A cysteine, set in a loop beside a glycine, a methionine and a proline, marks this otherwise largely helical site on a putative zinc ribbon domain-containing protein from Methanococcoides.

Target sequence: MDMKEFEGMVFCQSCGMPLGKDEDFGTNADGIKNDEYCLYCYQTGKFTQPDITLEEMIEQTSKAIDKEGVMSLEEAKELSQQNIPKLKRWK

Starting minibinder, 88 residues: SKELEKLMKMYGLSDEEIKLVKEVAKKHPSISVKDISYIILFIAILKENNKRLHKIFISKIKKFLNNTEKIMKLIKVAKWFVKAHMSQ

Co-folded model of the target and the binder:
Amino acid sequence: MDMKEFEGMVFCQSCGMPLGKDEDFGTNADGIKNDEYCLYCYQTGKFTQPDITLEEMIEQTSKAIDKEGVMSLEEAKELSQQNIPKLKRWK
Amino acid sequence: SKELEKLMKMYGLSDEEIKLVKEVAKKHPSISVKDISYIILFIAILKENNKRLHKIFISKIKKFLNNTEKIMKLIKVAKWFVKAHMSQ
């Protein structure tokens, strides 16, 4: 299976949220859809939580995964710790 | 399917992992080949990078084997992790 088959799914480069619908994307200063960040993280060209730390974002993401009900909070935190630091915002 | 078999062998899944993934596909015919592929890729990535989470993910698949909703939620987690990993 070709890796290009997975190219249709993009992820918020701040929180890791999968972005499927145009309404899930954040907006630039000019109101145009931002291709890298979700609506919860980025609006009108600015991060909604400009002072949030990497550790705080890892905690937020871990809680979101835990809510899916298939992984414990500890397991979700381990996944988030491995994934979130790799996102563009946190490099 | 033949596509899934090729993918599993390409990423070096064990015979036990291959059997488990085939059982997921058999029990959940409503789940697409592409979605099953995320399970395969996540197993492969974890096997190389985090043996503790690899064992945990395998056990979650076994635990939820008969529950389509829970398997789809595991796929959602796998998609999130796999896509971020491949973009590196």
């Amino acid at each position: 299976m070709d890796m290009k088959e997975f190219e249709g799914m993009v992820f918020c480069q701040s929180c890791g949220m999968p972005l499927g619908k145009d309404e899930d994307f954040g907006t630039n200063a000019d109101g145009i859809k931002n291709d890298e960040y979700c609506l919860y993280c980025y609006q009108t060209g600015k991060f909604t939580q400009p002072d949030i730390t990497l550790e705080e974002m890892i905690e937020q993401t871990s809680k979101a995964i835990d809510k899916e009900g298939v992984m414990s909070l500890e397991e979700a935190k381990e996944l988030s710790q491995q994934n979130i630091p790799k996102l563009k915002r946190w490099k | 399917s033949k596509e899934l078999e090729k993918l599993m062998k390409m990423y070096g899944l064990s015979d036990e992992e291959i059997k488990l993934v085939k059982e997921v596909a058999k029990k959940h015919p409503s789940i697409s080949v592409k979605d099953i592929s995320y399970i395969i890729l996540f197993i492969a990535i974890l096997k190389e990078n985090n043996k503790r989470l690899h064992k945990i993910f395998i056990s979650k698949i076994k635990k939820f084997l008969n529950n389509t909703e829970k398997i789809m939620k595991l796929i959602k987690v796998a998609k999130w992790f796999v896509k971020a990993h491949m973009s590196q």

Every structure here is modeled, and every verdict on binding is a prediction rather than a measurement. Each trial makes one substitution in the working design, the best binder so far.

Binder Trp80, in helix 5, hydrogen-bonds to the target's Gly16 backbone and touches Thr61, Ile65 and their neighbors. What is the expected effect of W80H on binding?

Result: Expected to diminish it. Histidine cannot be placed with confidence, so its contacts are unknown; its smaller ring may fill the space poorly.

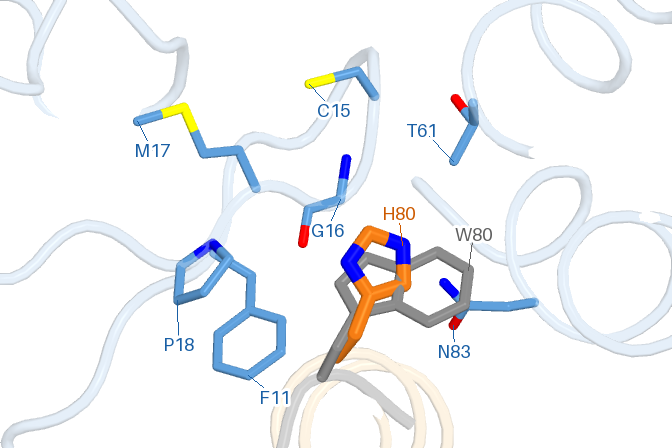
W80H near target Cys15, Gly16 and Thr61, with the old side chain gray, the new one orange and target residues blue. In every panel, a dashed line is a polar contact in that particular model; a bond that most other predictions lack is treated as absent in the text.

Binder Tyr11, in helix 1, rests on target Met3. Is Y11F an improvement or a regression?

Result: Neither; it is predicted to perform on par. Phenylalanine keeps the contact, suggesting that the hydroxyl is dispensable.

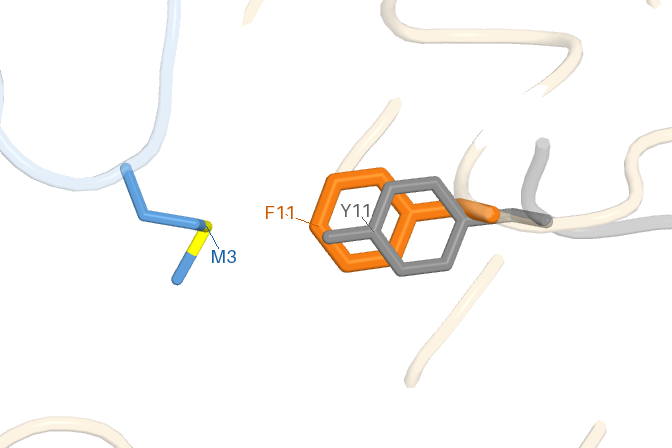
Y11F beside target Met3.

Binder Leu53, in helix 4, lies against target Glu78 and Leu79. What affinity change is expected from L53M?

Result: An increase, and L53M joins the working design. Methionine keeps both contacts and adds target Glu75, probably through its longer, flexible chain. Shifts elsewhere may also matter: binder Glu3 and Asn49 reach target Met1 and Gln82, respectively, while binder Trp80 loses some packing.

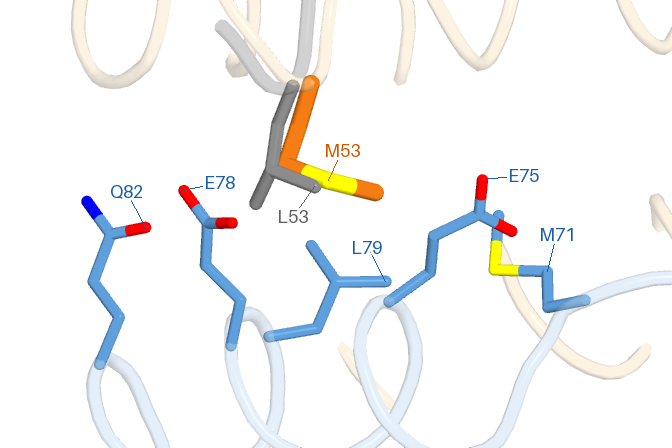
L53M among target Glu75, Glu78 and Leu79.

Binder Ala84, in helix 5, now touches target Phe11. Is A84N an upgrade?

Result: No, the prediction is a sideways move. Asparagine meets the same ring, and its amide finds no hydrogen bond to the target.

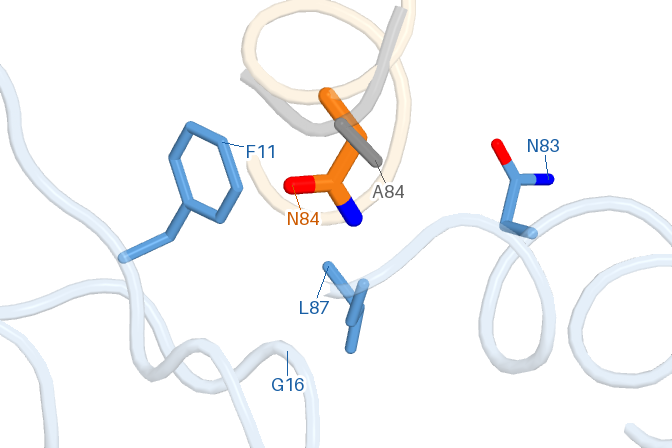
A84N near target Phe11, Asn83 and Leu87.

Binder Leu46, in helix 3, only grazes target Leu79. Does L46E leave predicted binding unchanged?

Result: Yes, essentially. Glutamate hydrogen-bonds to target Gln82, but binder Asn49 and Glu3 lose their hydrogen bonds to the target, perhaps canceling the gain.

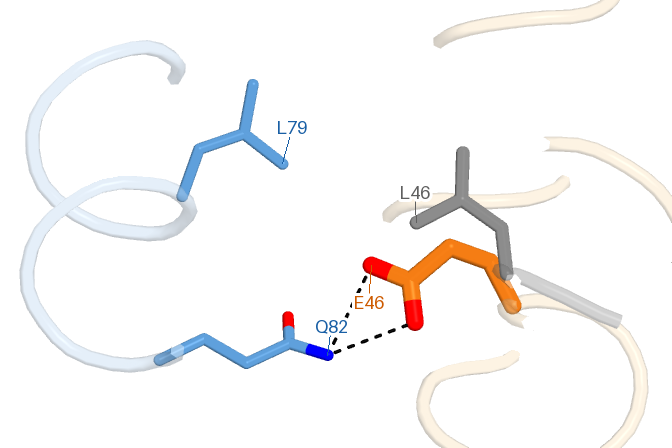
L46E beside target Leu79 and Gln82.

Binder Lys70, in helix 5, hydrogen-bonds to the backbone of target Gly69 and leans on target Val70. Is K70V a help, a hindrance or neither?

Result: A predicted hindrance. Valine scarcely reaches Val70, and its short, nonpolar side chain cannot make the hydrogen bond. Binder Phe64 also loses its hold on Val70, and binder Lys73 its salt bridge to target Glu68, so the whole patch seems to loosen.

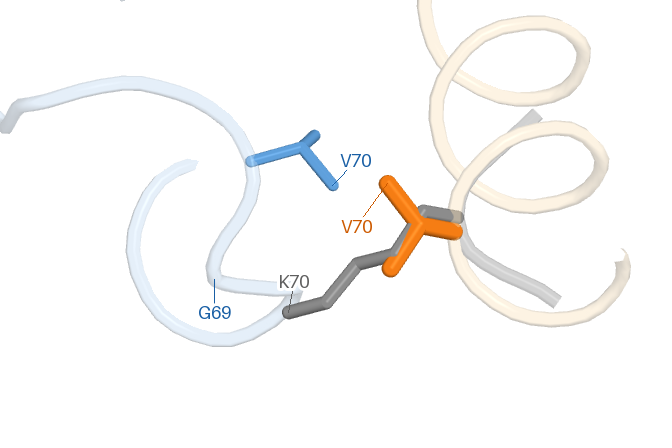
K70V beside target Gly69 and Val70.

Binder Tyr11 still rests on target Met3. How is Y11N expected to affect binding?

Result: Hardly at all. Asparagine makes no lasting contact with the target, which suggests that this position contributes little.

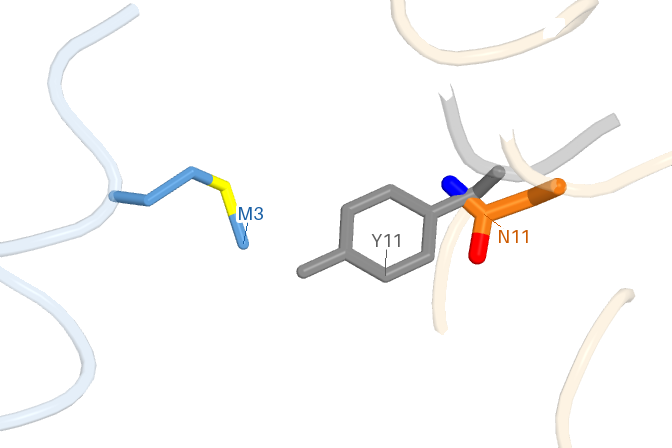
Y11N near target Met3.

Binder Ala84 offers target Phe11 only a small side chain. Is A84P an improvement or a regression?

Result: A predicted improvement, and it is carried forward. Proline also touches Phe11, so the contacts alone do not explain the gain. Its nonpolar ring may fit more snugly than alanine or asparagine, or favorably reshape the end of the helix.

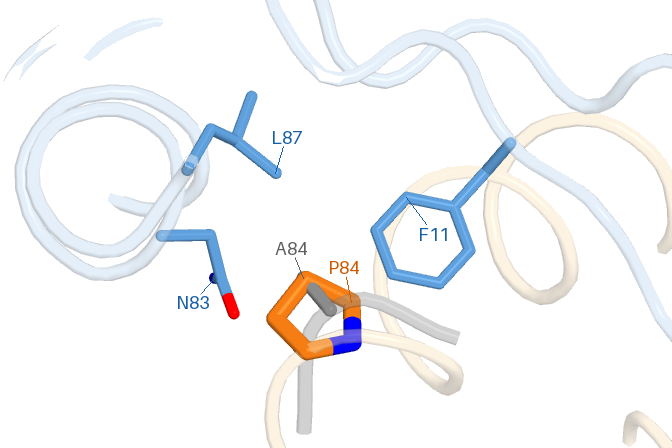
A84P near target Phe11, Asn83 and Leu87.

Binder Tyr38, in helix 3, sits against target Phe6 and Met9. What is the expected affinity change for Y38F?

Result: None to speak of. Both contacts survive, so the ring probably does the work without the hydroxyl.

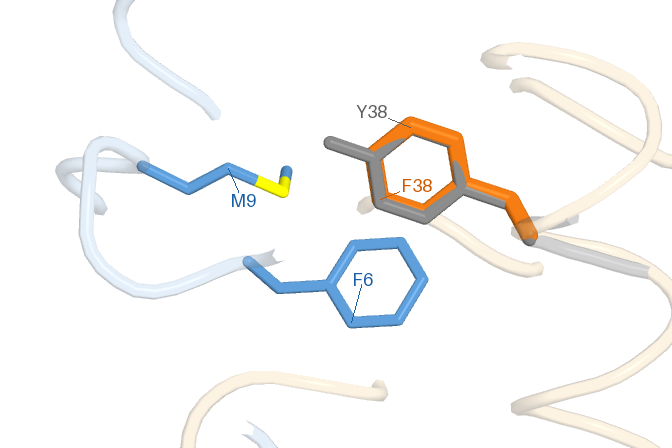
Y38F beside target Phe6 and Met9.

Binder Ile56, in helix 4, touches target Glu75. Is I56V an upgrade over the working design?

Result: No, it is modeled as a sideways step. Valine still reaches Glu75, and isoleucine's extra carbon appears unnecessary.

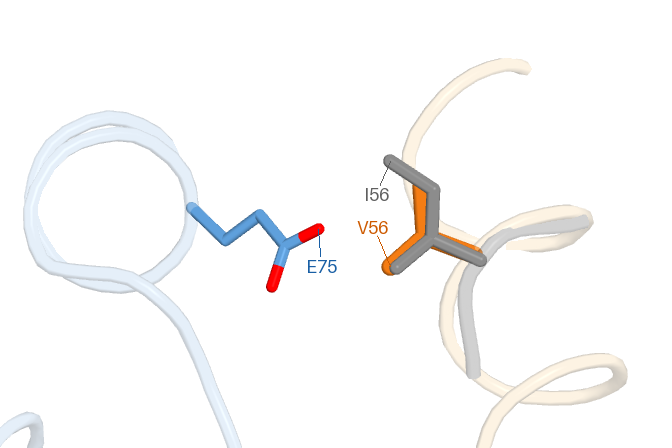
I56V beside target Glu75.

Binder Arg52, in helix 4, forms a salt bridge with target Glu78. Does R52Y leave binding unchanged?

Result: Yes, predicted binding holds about level, although tyrosine has no stable target contact. The lost bridge may be worth little, as often happens where water competes for the charges.

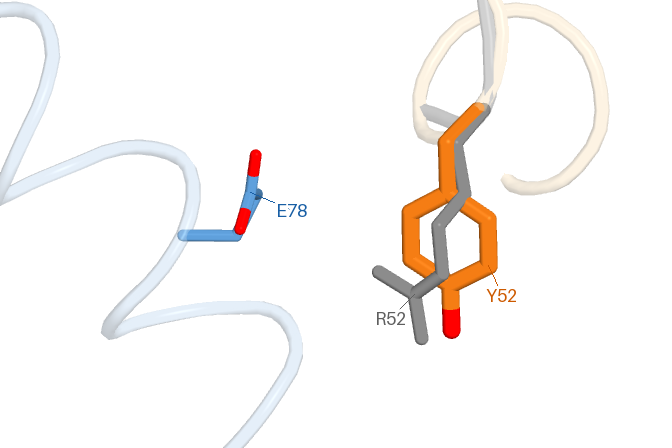
R52Y near target Glu78.

Binder Lys83, in helix 5, lies on target Phe11. What is your verdict on K83L: help, hindrance or neither?

Result: A large predicted help, and the working design takes it on. Leucine nestles among target Met9, Phe11 and Pro18, while binder Pro84 gains target Leu87 and binder Ser87 gains target Phe11. This hydrophobic patch likely prefers a side chain that can cover it without burying a charge.

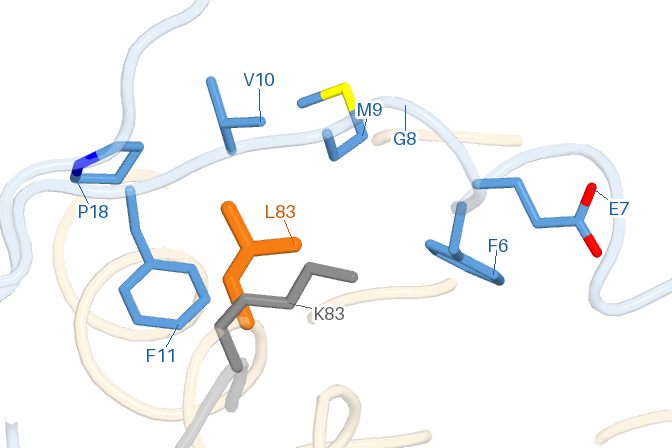
K83L among target Met9, Phe11 and Pro18.

Binder Met53 now spans target Met71, Glu75, Glu78 and Leu79. What effect should we expect from M53V?

Result: It is expected to weaken binding. Valine retains only Leu79. Together with the comparison of leucine and methionine, this suggests that reach matters here.

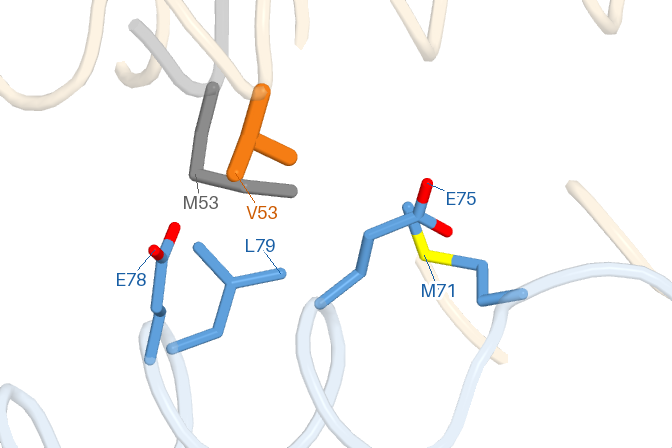
M53V among target Met71, Glu75, Glu78 and Leu79.

Binder Ile56 meets the acidic target Glu75 with a nonpolar side chain. Does I56K improve on the working design or fall behind it?

Result: Neither; the two are predicted to be on par. Lysine keeps the contact and adds a salt bridge, but binder Met53 loses target Met71. That loss, or the cost of stripping water from the charges, may offset the pairing.

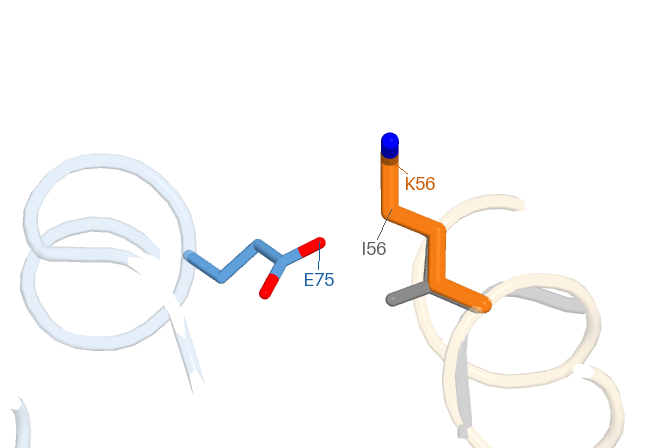
I56K beside target Glu75.

Binder Trp80 now hydrogen-bonds to the target's Cys15 backbone and fits against the target loop from Cys15 to Pro18, along with Thr61 and Ile65. What affinity change is expected from W80N?

Result: A large decrease. Asparagine touches only Pro18, while binder Leu83 loses target Phe11 and binder Pro84 loses target Leu87. Since histidine also falls short, the bulky indole probably anchors this region and steadies its neighbors.

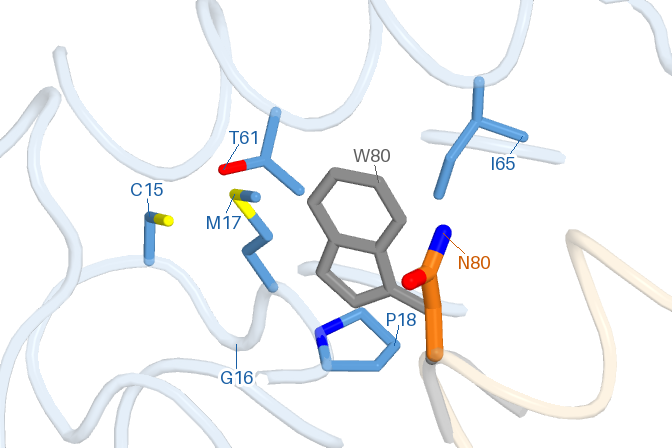
W80N among target Cys15, Pro18, Thr61 and Ile65.

Binder Lys76, in helix 5, lies along target Glu68 and forms a salt bridge with it. Is K76H an upgrade?

Result: No, it is a sideways move in predicted binding. Histidine gives up the bridge but touches both Glu68 and target Pro18, possibly an even trade.

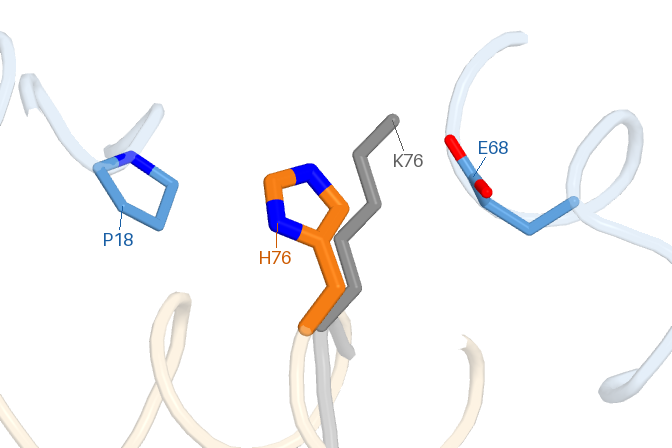
K76H near target Pro18 and Glu68.

The best design overall carries L53M+K83L+A84P and is predicted to bind far better than the starting one.

Final sequence: SKELEKLMKMYGLSDEEIKLVKEVAKKHPSISVKDISYIILFIAILKENNKRMHKIFISKIKKFLNNTEKIMKLIKVAKWFVLPHMSQ

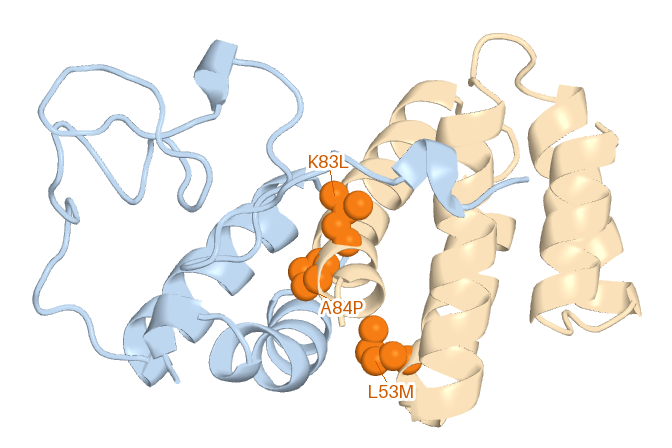
The whole final complex, with the target pale blue, the binder pale orange and the substituted side chains as orange spheres.

What, then, does this target want from a binder? The predictions favor well-fitted, largely nonpolar packing. In binder helix 5, that means tryptophan at 80 against the target's Cys15 loop, a hydrophobic leucine at 83 over target Met9, Phe11 and Pro18, and proline at 84 beside the same phenylalanine. They also favor a long, flexible methionine at binder position 53, reaching from target Met71 to Leu79, and a lysine at binder position 70 that can hydrogen-bond to the target's Gly69 backbone.

The predictions argue against smaller polar side chains at binder position 80 and against short, branched valine at 53 or 70. Binder positions 11, 38, 46, 52, 56 and 76 tolerate the substitutions tried, and gaining or losing a salt bridge at the last three makes little difference to predicted binding.